The starting design was an 87-residue minibinder set against a tail fiber assembly protein from Enterobacteriaceae, or possibly one domain of it. All structures and outcomes described here were computed, and none came from an experiment.

The target sequence: MVNIKNFTPGNPKTPEQLELANKHRVLFLFSEDGQEWYEAQKQFAADTIKFSYDSDGVIRSISRDVSALWPVNMSVAEVADTTANREWISAAAGGLMVRTL

The starting binder: NRRRRSRRLERFLDSLGDPEEFAEALEDLAEEAAELYESGVLTKSQMIGSFVGVAQEAAERQRERAGDPNAPEVAERATRQFQRRFQ

Here is the predicted structure of the unmutated complex.
């Protein structure tokens, strides 16, 4: 299962990235091992649950669609989409349970 | 440690001011990003990055320059609504 650590904002590096930034204000994130966020998304399986978590291990966002995440200063991981994992993620994000109720 | 920003991004950030106009500026930004996605210029994730990242930076500038303590919350609400729209 994919777990990519600590995406942070960074400058565009390639000509294609520069064009996106200059023409369309696209921003870029890079993981601690140097992976670029839009490209890194390709590693995640289509049928998994993706979530971002902060440096304290608190889950901050959850989606089956990794492209809906924007993991600034966060790590991103995936788990199989099973009932046990859905319950585990819901409970782990429960440190934030009051945020939406 | 200074980030390079496009001239277009800097002009947008420099135009912010009145708190009521801040929320409208974010709505305009969101629609511009959505149009670029729907026309095929941006991928979905590039659309998310174009809007959410800029909205977060705009909120920090709005808080600092206009003294608007609510700017981060306004931006968080706008980005949450935008992400829900495209899920």
């Amino acid at each position: 299962m994919v777990n990519i650590k600590n995406f942070t904002p960074g400058n565009p590096k390639t000509p294609e990235q520069l064009e996106l930034a200059n023409k369309h204000r696209v921003l870029f994130l890079f993981s601690e091992d140097g992976q670029e966020w839009y490209e890194a998304q390709k590693q995640f399986a289509a049928d998994t649950i993706k979530f971002s978590y902060d440096s304290d291990g608190v889950i901050r966002s959850i989606s089956r669609d990794v492209s809906a995440l924007w993991p600034v200063n966060m790590s991103v991981a995936e788990v199989a989409d099973t009932t046990a994992n859905r319950e585990w993620i819901s409970a782990a994000a429960g440190g934030l349970m009051v945020r939406t109720l | 440690n200074r980030r390079r920003r496009s001239r277009r991004l800097e002009r947008f950030l420099d135009s912010l001011g009145d708190p009521e106009e801040f929320a409208e500026a974010l709505e305009d930004l969101a629609e511009e990003a959505a149009e670029l996605y729907e026309s095929g210029v941006l991928t979905k994730s590039q659309m998310i990055g174009s809007f959410v990242g800029v909205a977060q930076e705009a909120a920090e500038r709005q808080r600092e320059r206009a003294g608007d303590p609510n700017a981060p919350e306004v931006a968080e609400r706008a980005t949450r609504q935008f992400q829900r729209r495209f899920q």

The binder's third helix made much of the contact, lying across the target's V26, L27, Y38, S67 and W70 and forming a salt bridge with D65. The first two helices and the loop after them met the target's H24 and R25. The N-terminal tail reached the target's P9 and N11, and the fourth helix hydrogen-bonded to the backbone of its A68. Each candidate was compared with the baseline, the best design up to that point, and mutations always refer to the binder.

The first candidate combined K44I and R80M. K44 had formed the salt bridge with the target's D65, while R80 had no lasting contact. The pair ranked worse. Neither new side chain engaged the target, and the lost charge pair was a plausible cause, although R80M was not tested separately.

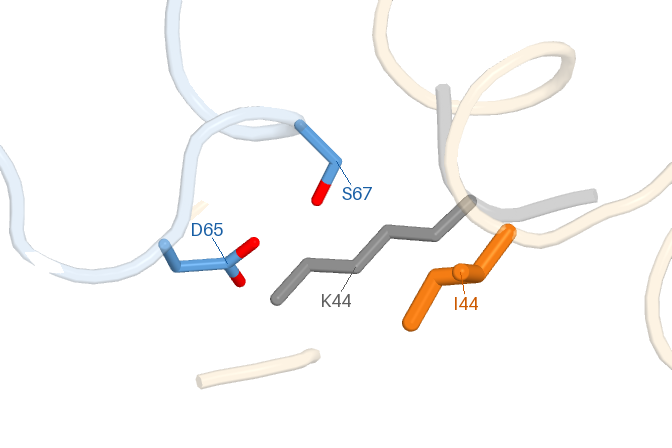
K44I near the target's D65 and S67, with the old side chain in gray, the new one in orange and target residues in blue. Only one of the repeated predictions is pictured each time, with dashes for its possible hydrogen bonds; the discussion ignores those that don't recur across predictions.

Next came L36Y and Q46I, where the leucine had rested on the target's H24 and the glutamine on its Y38. By the model, this candidate was less likely to bind. I46 reached the target's L20, H24 and Y38, but Y36 found no stable partner and the binder shifted. Added nonpolar contact at one position apparently did not make up for the changes elsewhere.

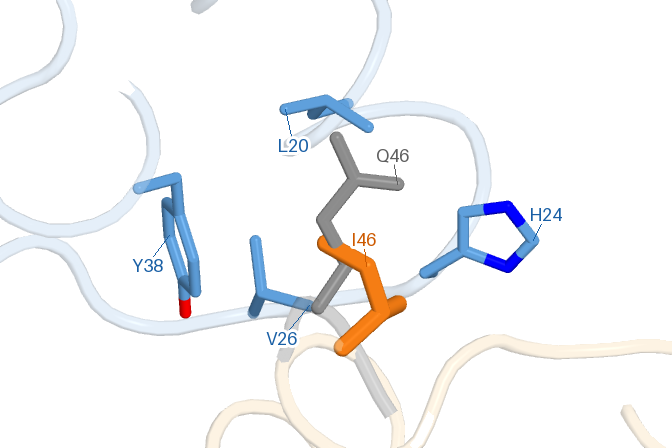
Q46I with the target's L20, H24, V26 and Y38.

R3A and R8L replaced two arginines. R3 had touched the target's P9, and R8 had hydrogen-bonded to the backbone of its K23 while lying against the similarly charged R25. The changes were predicted to be tolerated, with no real gain, so the baseline stayed. Both positions lost contact with the target. Perhaps those contacts mattered little, or relief from repulsion offset their loss.

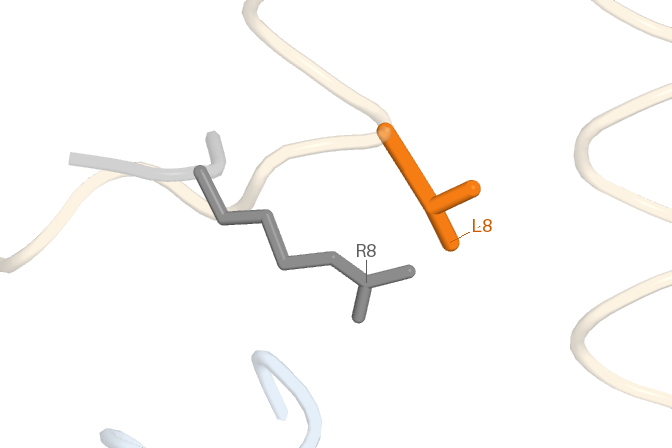
R8L, with the old binder laid onto the new pose and no target residue near enough to draw.

V52Y acted alone, at a third-helix valine that had leaned on the target's W70. It was superior by the score and became the baseline. The tyrosine spanned the target's L27, W70 and V72, and the binder settled into a different pose in which its I48 also met W70. The large ring probably covered a hydrophobic patch that valine could only partly reach.

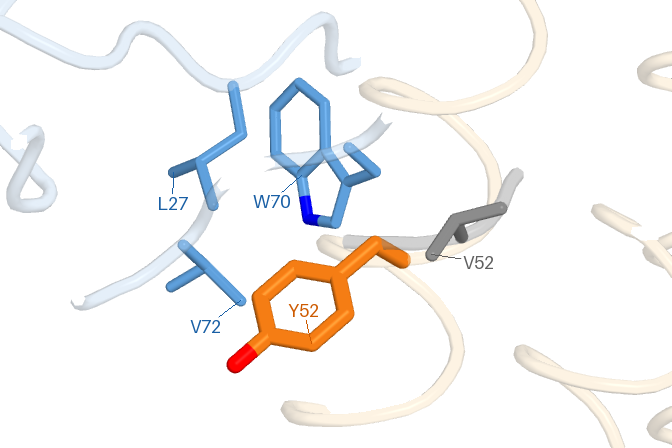
V52Y with the target's L27, W70 and V72.

On that background came G53S and T79S. The glycine had grazed the target's L27, and the threonine had no steady partner. This candidate ranked better, and both mutations were kept. S53 hydrogen-bonded to the backbone of the target's R25, while S79 stayed out of contact. The new bond was the likelier explanation, though the two changes were not separated.

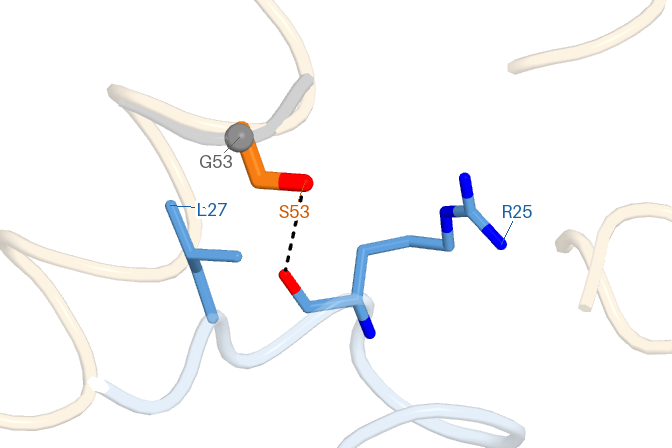
G53S with the target's R25 and L27.

Q83F and Q87T altered the C-terminal end, where Q83 had hydrogen-bonded to the backbone of the target's A68 and Q87 had lain against the same residue. The model judged this design much less likely to bind. F83 rested on the target's D65 and A68, T87 only brushed D65, and the pose moved, pulling the binder's S45 off the target's Y38 and S67. A nonpolar ring may have been a poor match for this polar edge.

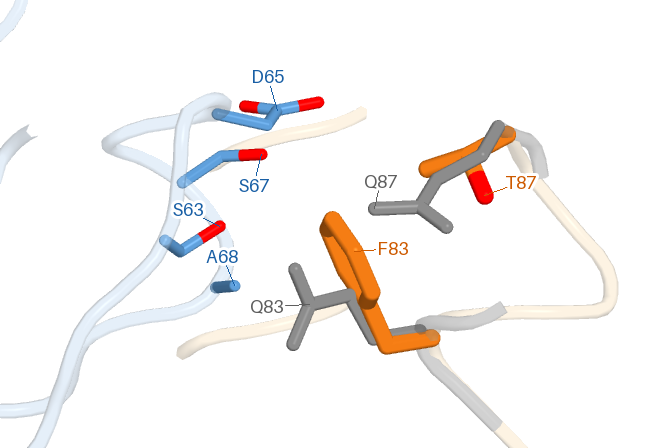
Q83F and Q87T with the target's S63, D65, S67 and A68, the old binder laid onto the new pose.

The following candidate carried L42N and I48M. L42 had sat against the target's H24, and I48 against its A68 and W70. Together they were predicted to be very damaging. N42 gained a hydrogen bond to H24, while M48 kept W70 but lost A68. The original hydrophobic side chains may have fitted more snugly, and a new hydrogen bond did not rescue the pair.

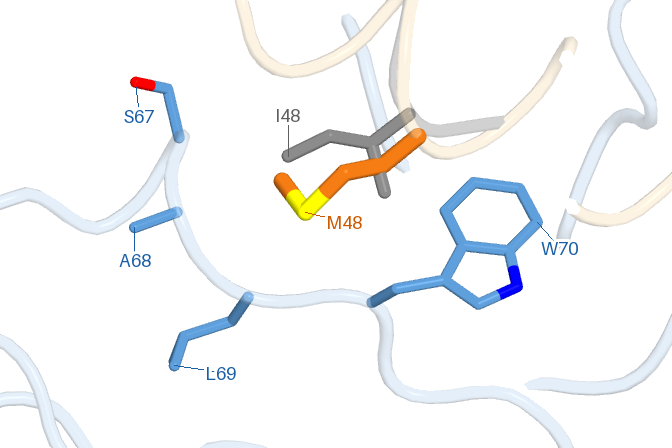
I48M with the target's S67, A68, L69 and W70.

S53D returned to the serine bonded to the backbone of the target's R25, and came with R61A, at an arginine with no lasting contact. The combination was predicted to be advantageous and became the baseline. D53 formed a salt bridge and a backbone hydrogen bond with R25 and lay against the target's L27. The binder's R4 also gained contacts along the target's N22 to H24, although some hydrogen bonds elsewhere were lost. Pairing an acid with the arginine probably helped, but R61A could have contributed.

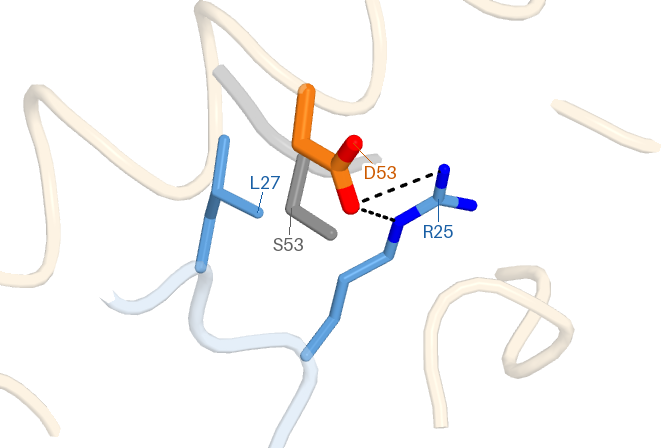
S53D with the target's R25 and L27.

V41Q and Y52I came next, replacing a valine on the target's H24 and the tyrosine across its L27, W70 and V72. The result was far inferior by the score. Q41 hydrogen-bonded to H24, but I52 reached only W70, and the binder's R4 lost its contacts with the target's N22 to H24. Isoleucine, like the original valine, seemed too short to cover the patch, though V41Q may have shared the cost.

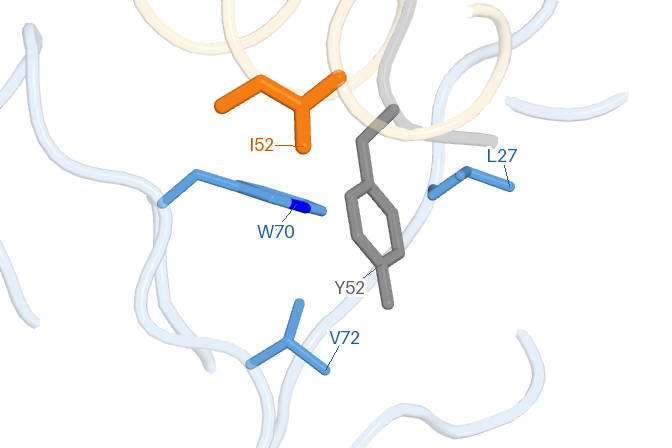
Y52I with the target's L27, W70 and V72.

V41L changed the same valine beside the target's H24, this time with E57H, at a glutamate salt-bridged to the target's R25. This candidate ranked far worse. L41 lost contact, H57 offered R25 a hydrogen bond in place of the charge pair, and the binder's R4 again left the target's N22 to H24. A largely neutral histidine was probably a poorer partner for arginine, but either mutation could have been responsible.

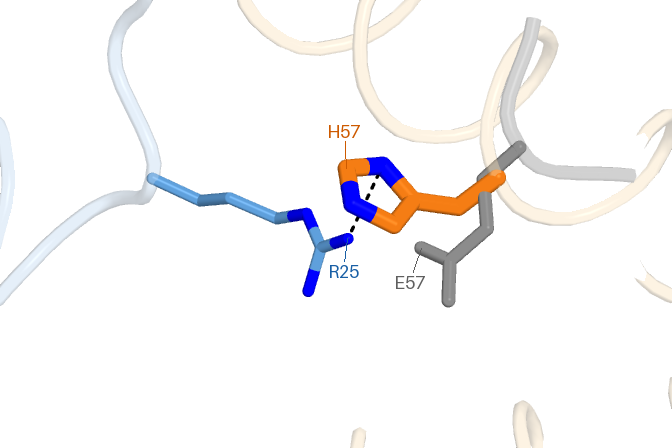
E57H with the target's R25.

Another candidate joined R4N with S45W. R4 had run along the target's N22 to R25, and S45 had nestled against its Y38 and S67 while hydrogen-bonding to its Q41. Binding became far less likely, by the model, and no reliable pose emerged from which to read contacts. Tryptophan may have crowded the serine's site, and asparagine may have lacked arginine's reach.

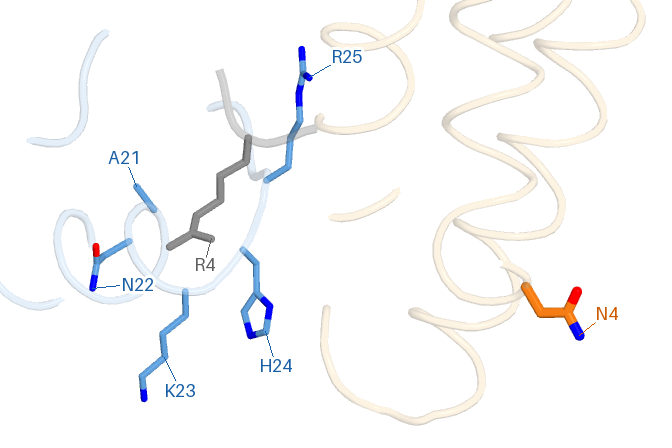
R4N with the target's A21 to R25, the variant laid onto the earlier design's pose.

R2L and G49R involved a tail arginine with no steady partner and a glycine lying just against the target's L27, Y38 and W70. They were predicted to be severely damaging, and the binder could not be placed with confidence. A long, charged side chain probably had no room where glycine had let the helix approach, though that was not tested alone.

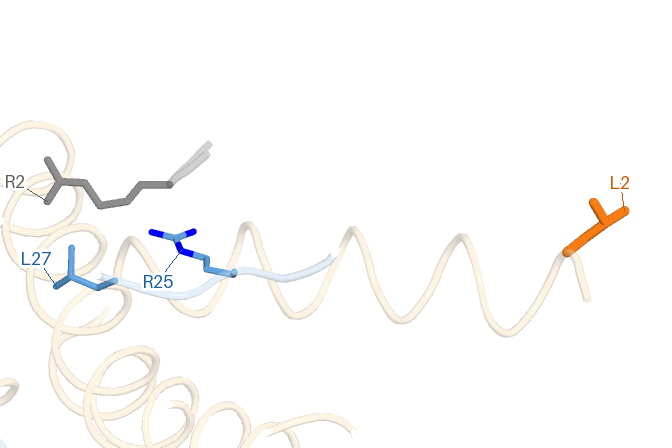
R2L with the target's R25 and L27, the variant laid onto the earlier design's pose.

S50E and Y52F were tried together. S50 had hydrogen-bonded to the backbone of the target's R25, and Y52 had covered its L27, W70 and V72. The pair ranked far below the baseline, with no dependable pose. Since phenylalanine kept the ring, the larger, charged glutamate was a reasonable suspect, but the missing tyrosine hydroxyl could also have mattered.

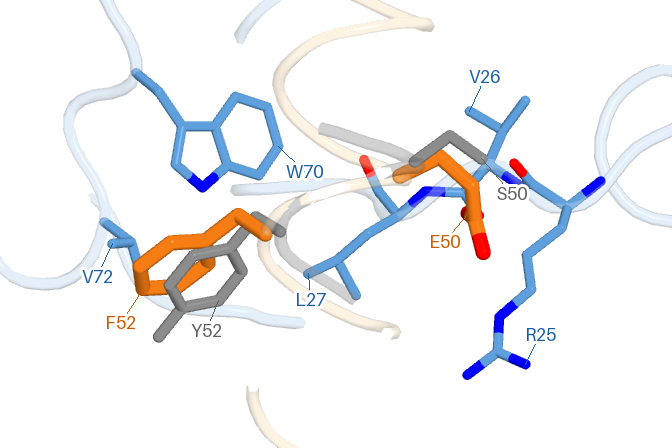
Y52F and S50E with the target's R25, V26, L27, W70 and V72, the variant laid onto the earlier design's pose.

Y52K then changed only that tyrosine on the target's L27, W70 and V72. By the score it was greatly inferior, and the model found no convincing placement. A flexible, charged lysine was presumably a poor substitute for a broad ring on a hydrophobic surface.

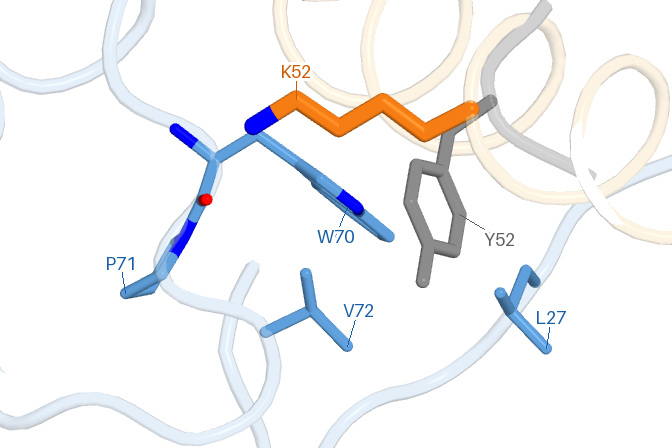
Y52K with the target's L27, W70, P71 and V72, the variant laid onto the earlier design's pose.

F86Y added a hydroxyl to a fourth-helix ring that had skimmed the target's D65 and A68. It ranked about level with the baseline and was not kept. Y86 still only brushed A68, suggesting that this position was too peripheral for the hydroxyl to matter.

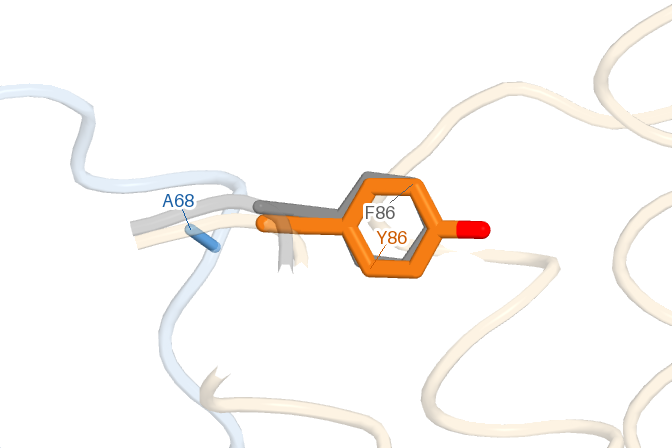
F86Y with the target's A68.

N1W and S45M replaced the first residue, which had no stable contact, and the serine beside the target's Y38, Q41 and S67. The model rated this candidate much less likely to bind and gave it no trustworthy pose. Methionine may have been too bulky for the serine's site, although an effect of N1W could not be excluded.

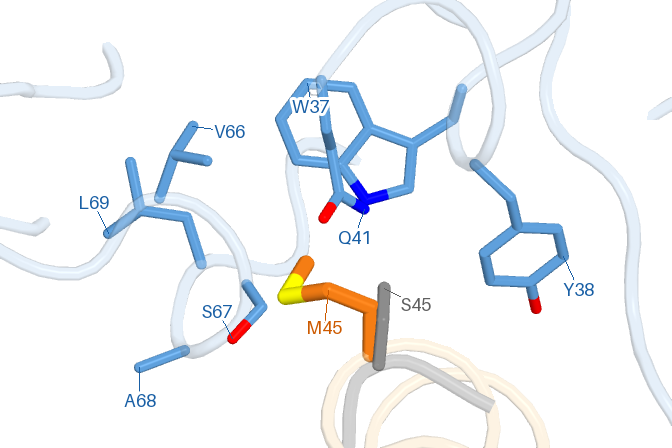
S45M with the target's W37, Y38, Q41 and V66 to L69, the variant laid onto the earlier design's pose.

S45E changed that serine alone, at its site against the target's Y38, Q41 and S67. It was predicted to be highly damaging, again leaving the pose unresolved. Tryptophan, methionine and glutamate differ in chemistry but are all larger than serine, so limited space was the simplest explanation for all three.

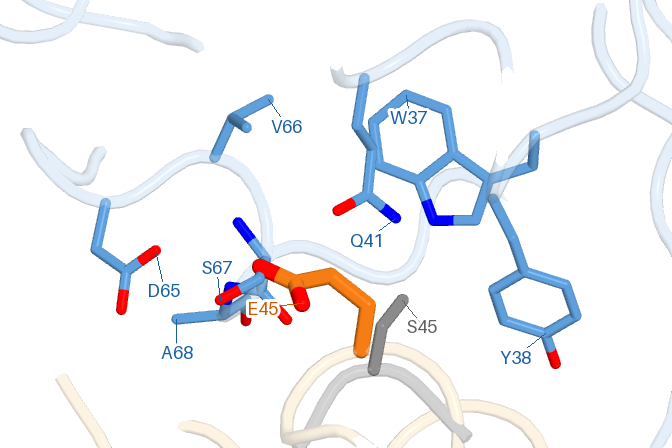
S45E with the target's W37, Y38, Q41 and D65 to A68, the variant laid onto the earlier design's pose.

The best design overall was the baseline established by S53D and R61A. Relative to the start it carried V52Y, G53D, R61A and T79S, ranked far better, and had a confidently predicted interface.

Its sequence: NRRRRSRRLERFLDSLGDPEEFAEALEDLAEEAAELYESGVLTKSQMIGSFYDVAQEAAEAQRERAGDPNAPEVAERASRQFQRRFQ

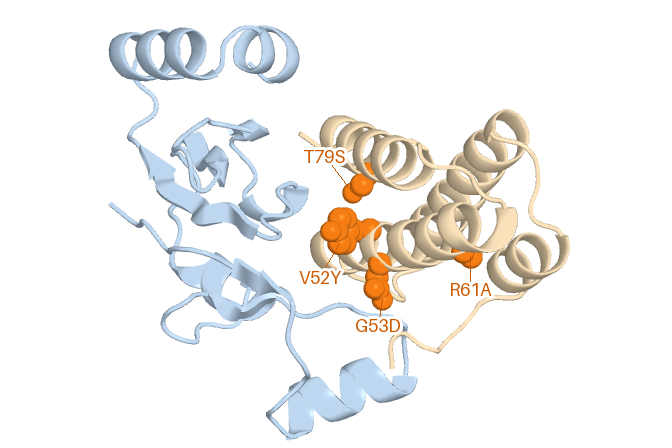
The final complex, with the target in pale blue, the binder in pale orange and side chains that differ from the start as orange spheres.

For this target, the predictions favored an interface built on the binder's third helix. The clearest preferences, each supported by a single mutation, were tyrosine at 52, covering the target's L27, W70 and V72, and a small serine at 45, beside its Y38, Q41 and S67. Evidence from paired mutations was less certain. It favored acids at 53 and 57 facing the target's R25, lysine at 44 facing its D65, isoleucine at 48 on its A68 and W70, and small residues at 49 and 50. Around that helix, it supported keeping the binder's R4 along the target's N22 to R25, V41 and L42 against its H24, and glutamines at 83 and 87 near its W70 and A68. The predictions argued against bulk at 45 or 49, a short or charged side chain at 52, and giving up the salt bridges.